The target was a nuclear transport factor 2 family protein from Nocardioides.

Target sequence: MSTRSLVERYLDAVNTHDWATLVAVFHPDVTIQHGMTLSTSGRDKAIRLLTAVVAQFAEHEDRPTRFIVEGDSAAVEITFVGTLPDGTEITFPAADVIDTDGERITRVVSWYDTAAVVPQIRKES

Starting antibody Fv, numbered sequentially along each chain: VH: QVQLVQSGAEVKKPGSSVKVSCKASGYTFSSYTIHWVRQAPGQGLEWMGEIIPKAGVADYNQRFKGRVTITADESTSTAYMELSSLRSEDTAVYYCARVSLTGRLYLDIWGQGTLVTVSS VL: DIVMTQTPLSLSVTPGQPASISCRSSQSLVFLFGINQLHWYLQKPGQSPQLLIYEASKRASGVPDRFSGSGSGTDFTLKISRVEAEDVGVYYCMQNNWDSITFGQGTKLEIK

Backbone model:
């Protein structure tokens, strides 16, 4: 499977809550990093982390806007769009840096600006 | 309507195992994680672990390392918790509860509880 | 693991009087997007626990407005403005940091 196809499959699985597909897409030793402070390693932990991240939203979508593919690695620019359970809409740009071994994803790093996100959520409280 | 119904009370001897079931109804089973929480007589609540049913991804409180196994059967909408090498300290009410995979990160619906008594 | 500490462990309250329960965590409970993952449960005698307050300050459906939650980060408070007979039971704070769930020790509330 091409690097781009693996990345697209990963994003679609997260967007549709297809957690079983992530068992197939992730290497057993995959690492996840969200920003500076949230990280884990191991496929089961990675899937649990991703479920917790997206579970804060009633609806969510990472919309890829640009792919840069170099061998077994990709950088993906993303527009995140989400809806909180109370109906509040949230949007922000993000970037994912993703490494593969040619068959499975071995590393996902997600960067986004929490200073742009938190005020959108607090408008409702 | 939405409910988690657990198997009945059990009396077990030390060193044996127990497997408690938790049958879900009234909602889409794969849209929630299932958690197990126990409560010894007169004591507080202790989280044992969780499972993402569709993925079969489980994780456990380190205090129970090696003794607890949590599984799920999507075809019957049932989660299971098995606790092995039972001791008298394992006498407790065992609850299942769910957390949404979309929405909020809290235990919203609880089963009725299953009393497991460990005695010689 | 995150340690959750409740005080007091027991309360005896005259009906109509206020009650306050403190919950303190060993680490900040602010999760991604600035949301405090601290929740309060009531376990009435002979019953399963039920949700009262989620995300530190939001009342669950059907919970009377005499219950309120406050706090952020590591220090949280549940208040009952006027205790009623049906409020008897054990109150637990709970955190969910994606990796584990931990509960406070519980606070038993009784009517004087």

All structures and binding effects described here were predicted by computation, not measured.

## Design 1

Heavy Ser100Gly removed a CDR-H3 side chain from a position that only grazed target Ala55. The design ranked better than the start and became the incumbent.

Glycine stayed just as marginal to the interface. Elsewhere, heavy Ile52 gained target Ile47, while heavy Leu101 lost target Thr51 and light Trp98 lost target Ala52. These contacts did not explain the gain, though glycine may have let the loop relax.

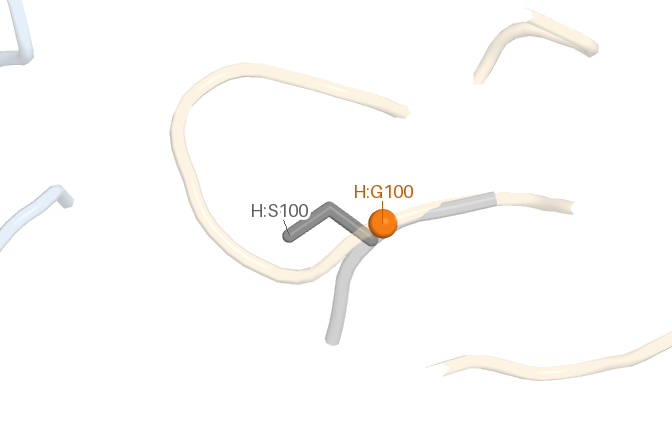
Heavy Ser100Gly, old side chain gray and new orange, with no target residue (otherwise blue) near enough to draw. These views use one predicted model apiece and draw its polar contacts as dashes; only those that persist from model to model count as bonds in the text.

## Design 2

The swaps were heavy Val57Met + Leu101His + Thr102Ile and light Trp98Phe. The valine had touched target Asp44 and Arg48, while the leucine and threonine were peripheral. The tryptophan had covered target Leu38, Thr40, Lys45, Arg48 and Leu49. This combination ranked far worse than the incumbent.

The antibody shifted, light Phe98 settled on target Leu49, Ala52 and Val53, and heavy Glu50 lost its salt bridge to target Arg48. Disruption around that arginine was a plausible cause.

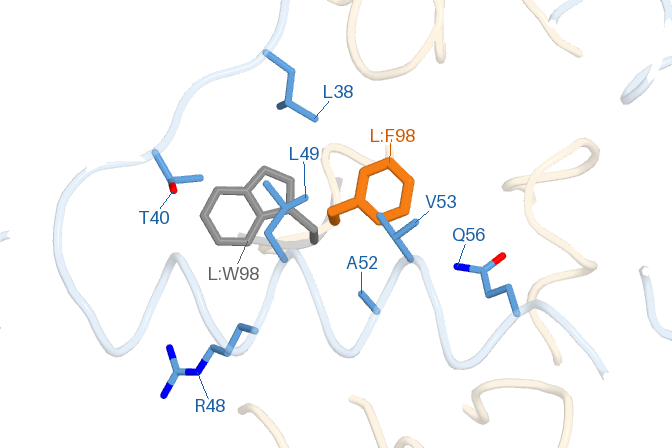
Light Trp98Phe with target Leu38, Arg48, Leu49, Ala52 and Val53.

## Design 3

Heavy Gly100Arg + Leu101Phe + Leu105Phe came with light Leu32Lys. The first two positions had made only glancing contacts, heavy Leu105 had met target Ala52, and light Leu32 had rested on target His34, Leu38 and Val53. The set was predicted to impair binding severely.

Heavy Arg100 found no steady partner, although both phenylalanines made contacts. Light Lys32 hydrogen-bonded to target His34 beside Val53 and Tyr112, where burying a charge may have been costly.

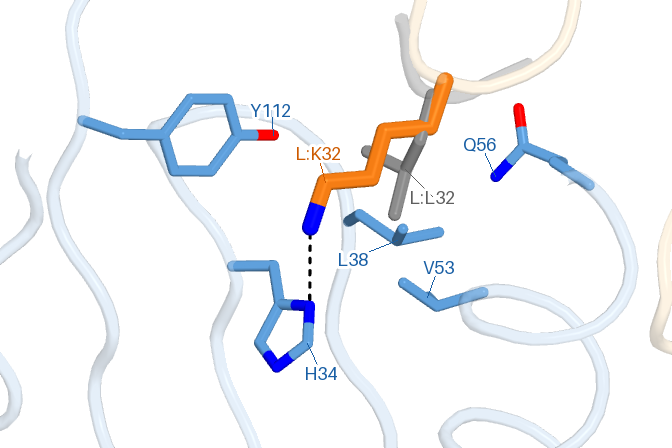
Light Leu32Lys with target His34, Leu38, Val53 and Tyr112.

## Design 4

Heavy Val57Lys + Ala58Val altered CDR-H2, where the valine had lain against target Asp44 and Arg48 and the alanine had no lasting contact. A large reduction in affinity was expected.

The lysine formed a salt bridge with target Asp44, but heavy Glu50 and Ile52 stopped packing against target Arg48. A positive charge beside that arginine perhaps cost more than the bridge returned.

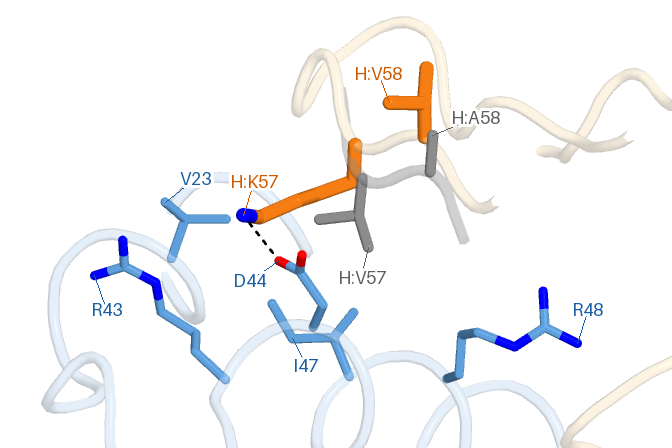
Heavy Val57Lys + Ala58Val with target Asp44, Ile47 and Arg48.

## Design 5

This design combined heavy Ala55Ile + Gly103Leu with light Phe33Tyr + Trp98Ser. The alanine had touched target Trp19, and the glycine had shared a backbone hydrogen bond with target Ala55. The phenylalanine had occupied a pocket of target Phe57, Phe92, Tyr112, Val117 and Ile121, and the tryptophan had lain by target Arg48. It ranked far worse.

No reliable binding arrangement emerged, so contacts could not explain the result.

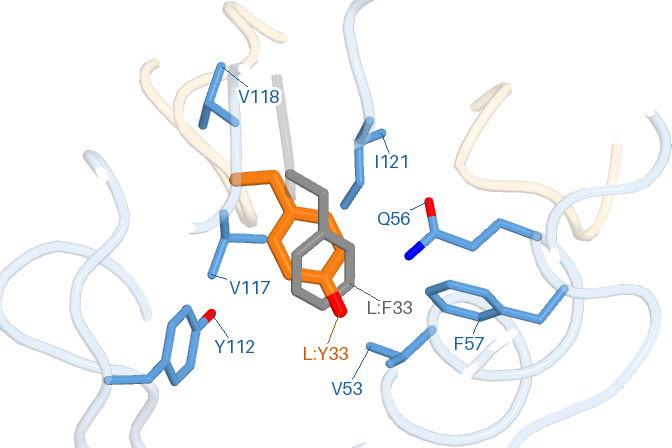
Light Phe33Tyr with target Phe57, Tyr112, Val117 and Ile121.

## Design 6

Heavy Ile52Leu + Val57Tyr accompanied light Leu32Asp + Phe33Tyr. The heavy pair had contacted target Trp19, Asp44, Ile47 and Arg48, and the light pair had covered the pocket and the nearby patch around target Val53. Binding was predicted to be greatly impaired.

Again the antibody could not be placed with confidence. Added polarity against a largely hydrophobic surface was one possible cause.

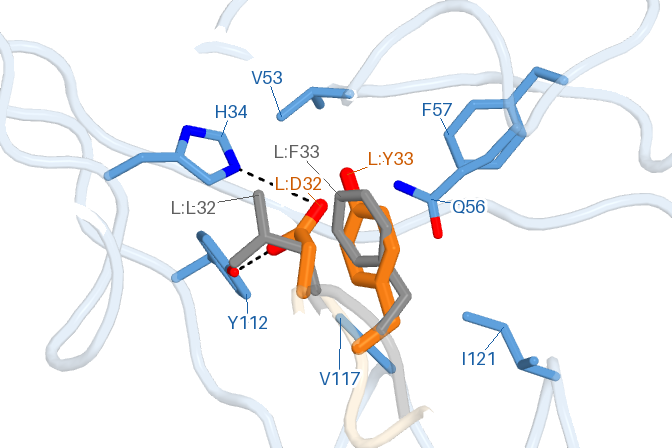
Light Leu32Asp + Phe33Tyr with target His34, Val53, Phe57 and Tyr112.

## Design 7

Heavy Lys54Ser + light Phe33Asn replaced a lysine hydrogen-bonded to the backbone of target His17 and the ring in the pocket. The pair ranked worse than the incumbent, still design 1.

Heavy Ser54 only brushed target Trp19 and Ala20. Light Asn33 gave up the pocket and hydrogen-bonded to target Gln56, probably a poor trade for burying an aromatic ring.

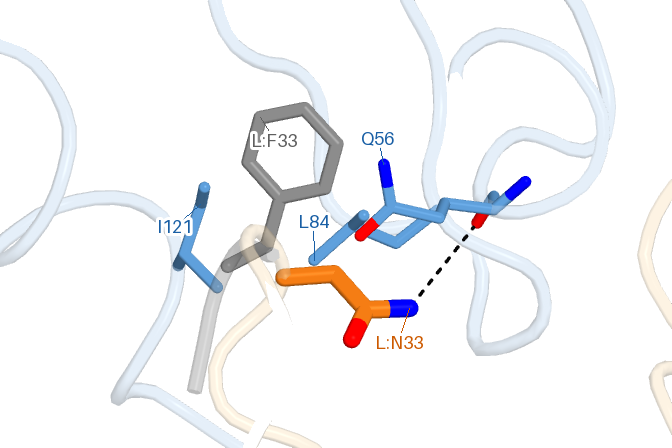
Light Phe33Asn, with the old binder overlaid on the new pose, near target Gln56, Leu84 and Ile121.

## Design 8

Heavy Lys54Ala + Thr102Arg joined light Leu32Ala + Asn36Asp. The lysine had bonded to target His17, the threonine had skimmed the surface around target Ala58, and the leucine had touched target His34, Leu38 and Val53. The asparagine had no stable contact. Together the swaps were expected to enhance affinity, and all four entered the incumbent.

Heavy Arg102 lay against target His17 and Ala58, hydrogen-bonded to the latter's backbone and formed a salt bridge with target Glu59. Light Ala32 kept target Val53 and added a backbone hydrogen bond to target Gln56. Heavy Ala54 and light Asp36 made little or no contact. The arginine's pairing with an acidic partner seemed a plausible contributor, but no variant isolated it.

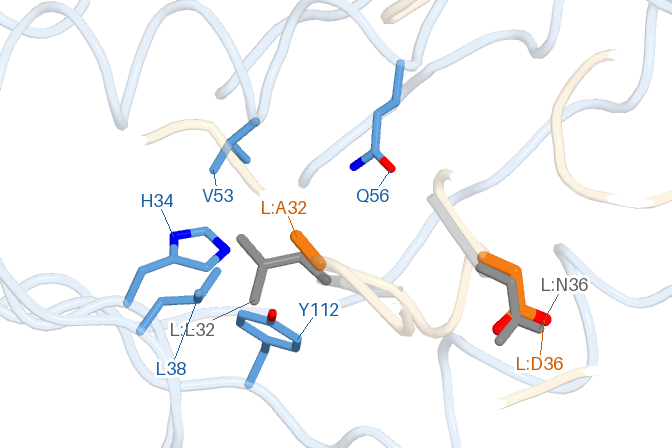
Light Leu32Ala + Asn36Asp with target His34, Leu38, Val53 and Gln56.

## Design 9

Heavy Glu50Gln + light Trp98Ile changed two neighbours of target Arg48: a salt-bridge partner, and a ring that also covered target Thr40, Lys45 and Leu49. Against the new incumbent, the design ranked far worse.

Neutral heavy Gln50 scarcely reached the arginine. Light Ile98 retained a backbone hydrogen bond to it but packed only against target Leu49. Losing both charge pairing and surface coverage likely outweighed a new bridge from light Asp36 to target Arg122.

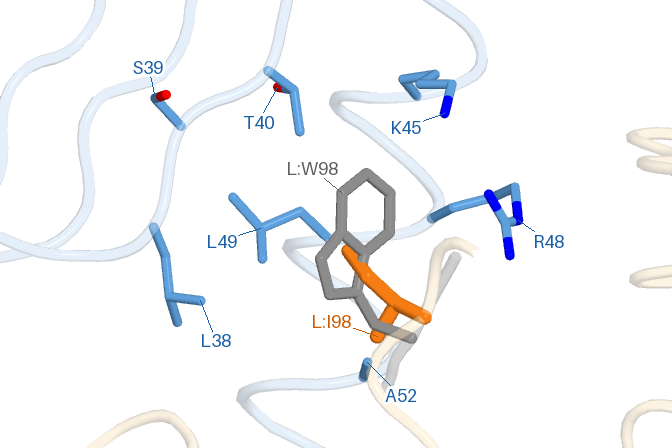
Light Trp98Ile with target Thr40, Lys45, Arg48 and Leu49.

## Design 10

In heavy Arg104Gly + light Phe33Trp, the outgoing arginine had bonded to target Ala55 through backbone atoms alone, and the phenylalanine had sat in the pocket. The pair was predicted to improve binding and became the incumbent.

Heavy Gly104 preserved the backbone bond, suggesting that the long side chain was dispensable. Light Trp33 kept the pocket contacts, added target His34 and Gln56, and hydrogen-bonded to the backbone of target Val53. Either swap could have accounted for the gain.

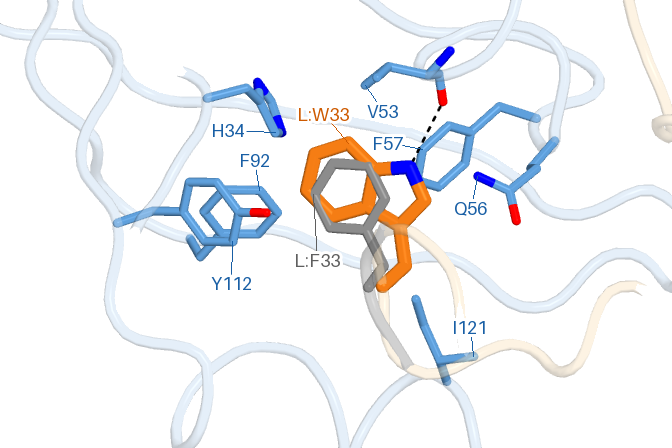
Light Phe33Trp with target His34, Val53, Phe57, Phe92 and Tyr112.

## Design 11

Light Trp33Phe alone reverted the pocket residue, whose larger ring had reached target His34 and Gln56. The ranking was essentially unchanged, and the incumbent kept tryptophan.

Phenylalanine lost those two contacts and the hydrogen bond but held the hydrophobic core, which apparently sufficed. This pointed to heavy Arg104Gly as the main source of the previous gain, perhaps through backbone freedom or removal of an unpaired charge.

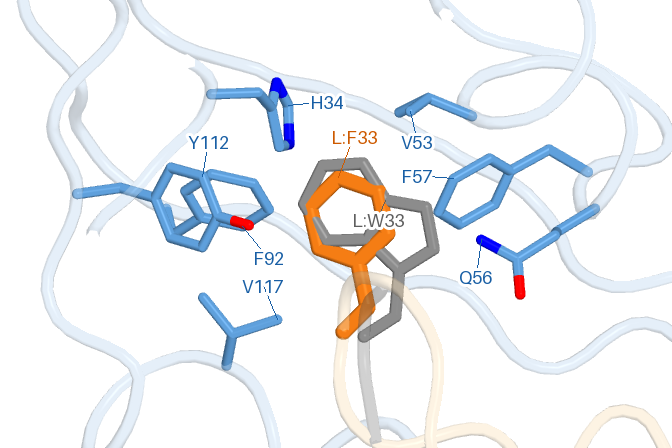
Light Trp33Phe with target His34, Val53, Gln56, Phe57 and Phe92.

## Design 12

Heavy Leu105Tyr + light Asp99Phe replaced a leucine touching target Ala52 and Gln56 and an aspartate salt-bridged to target Lys45 and Arg48. Reduced affinity was expected.

Heavy Tyr105 met target Ala52 and Ala55, whereas light Phe99 hardly contacted target Arg48. The two lost salt bridges offered the likeliest explanation, since a neutral ring could not balance that basic patch.

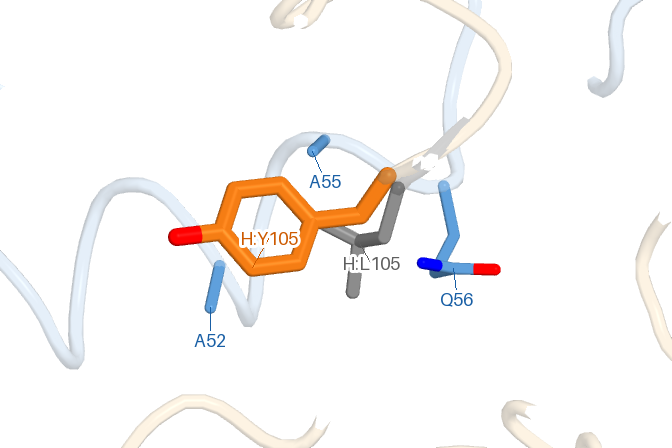
Heavy Leu105Tyr with target Ala52, Ala55 and Gln56.

## Design 13

Heavy Ala55Tyr + light Trp33His changed the small residue against target Trp19 and the large one in the pocket. The result ranked worse.

Heavy Tyr55 added target Val23 and Ile47 and a hydrogen bond to target Asp44, but heavy Val57 lost target Ile47 and Arg48. Light His33 stayed in the pocket while losing contacts that included target Val53 and Ile121. Crowding in CDR-H2, the smaller and more polar histidine, or both may have been responsible.

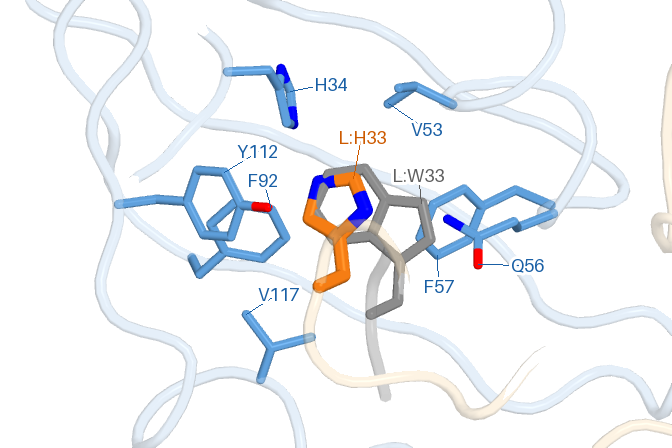
Light Trp33His with target Val53, Phe57, Phe92, Tyr112 and Val117.

## Design 14

Heavy Ala55Leu + light Trp98Glu altered the contact with target Trp19 and the ring spanning target Thr40, Lys45, Arg48 and Leu49. The swaps were predicted to impair binding sharply.

Heavy Leu55 still touched target Trp19. Light Glu98 formed a salt bridge with target Arg48 but left target Thr40 and Lys45. That arginine already had three acidic partners, so a fourth probably could not make up for the lost ring, although the leucine may also have contributed.

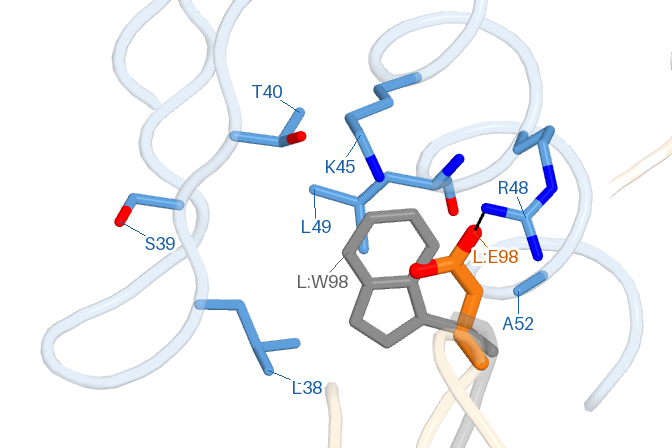
Light Trp98Glu with target Thr40, Lys45, Arg48, Leu49 and Ala52.

## The best design and what the predictions favored

Design 10 was the overall best, ranking far better than the start with a confidently predicted interface. It carried heavy Lys54Ala + Ser100Gly + Thr102Arg + Arg104Gly and light Leu32Ala + Phe33Trp + Asn36Asp.

Final sequence: VH: QVQLVQSGAEVKKPGSSVKVSCKASGYTFSSYTIHWVRQAPGQGLEWMGEIIPAAGVADYNQRFKGRVTITADESTSTAYMELSSLRSEDTAVYYCARVGLRGGLYLDIWGQGTLVTVSS VL: DIVMTQTPLSLSVTPGQPASISCRSSQSLVFAWGIDQLHWYLQKPGQSPQLLIYEASKRASGVPDRFSGSGSGTDFTLKISRVEAEDVGVYYCMQNNWDSITFGQGTKLEIK

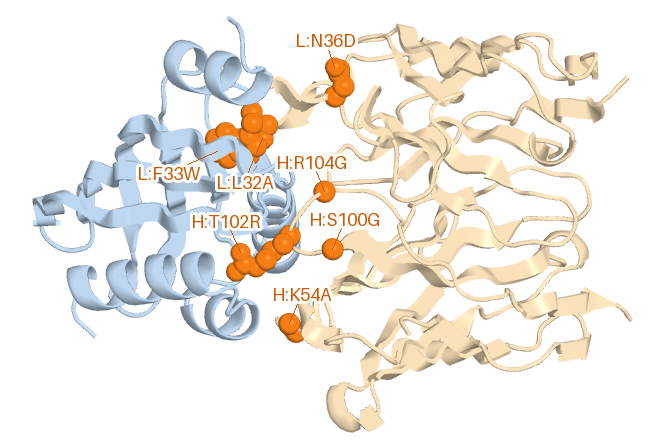
The final complex, target pale blue and antibody pale orange, with side chains that differ from the start as orange spheres.

The predictions favored acidic side chains at heavy 50, heavy 59 and light 99 around target Arg48, the latter two also pairing with target Lys45. They favored a broad tryptophan beside them at light 98, and phenylalanine or tryptophan at light 33 in the pocket of target Phe57, Phe92, Tyr112, Val117 and Ile121. In CDR-H3, glycine suited heavy 100 and 104, while the backbone of heavy 103 and 104 bonded to target Ala55. Arginine at heavy 102, facing target Glu59, and alanine at light 32 were favored as part of a group.

The changes to avoid were less certain, because each came with other swaps. Designs ranked lower when they replaced light Trp98, neutralized heavy Glu50 or light Asp99, enlarged heavy Ala55 or Val57, charged light 32, or put asparagine, histidine or tyrosine at light 33. Overall, the predictions favored keeping both aromatic anchors and the acidic cluster intact over adding polar bonds at their expense.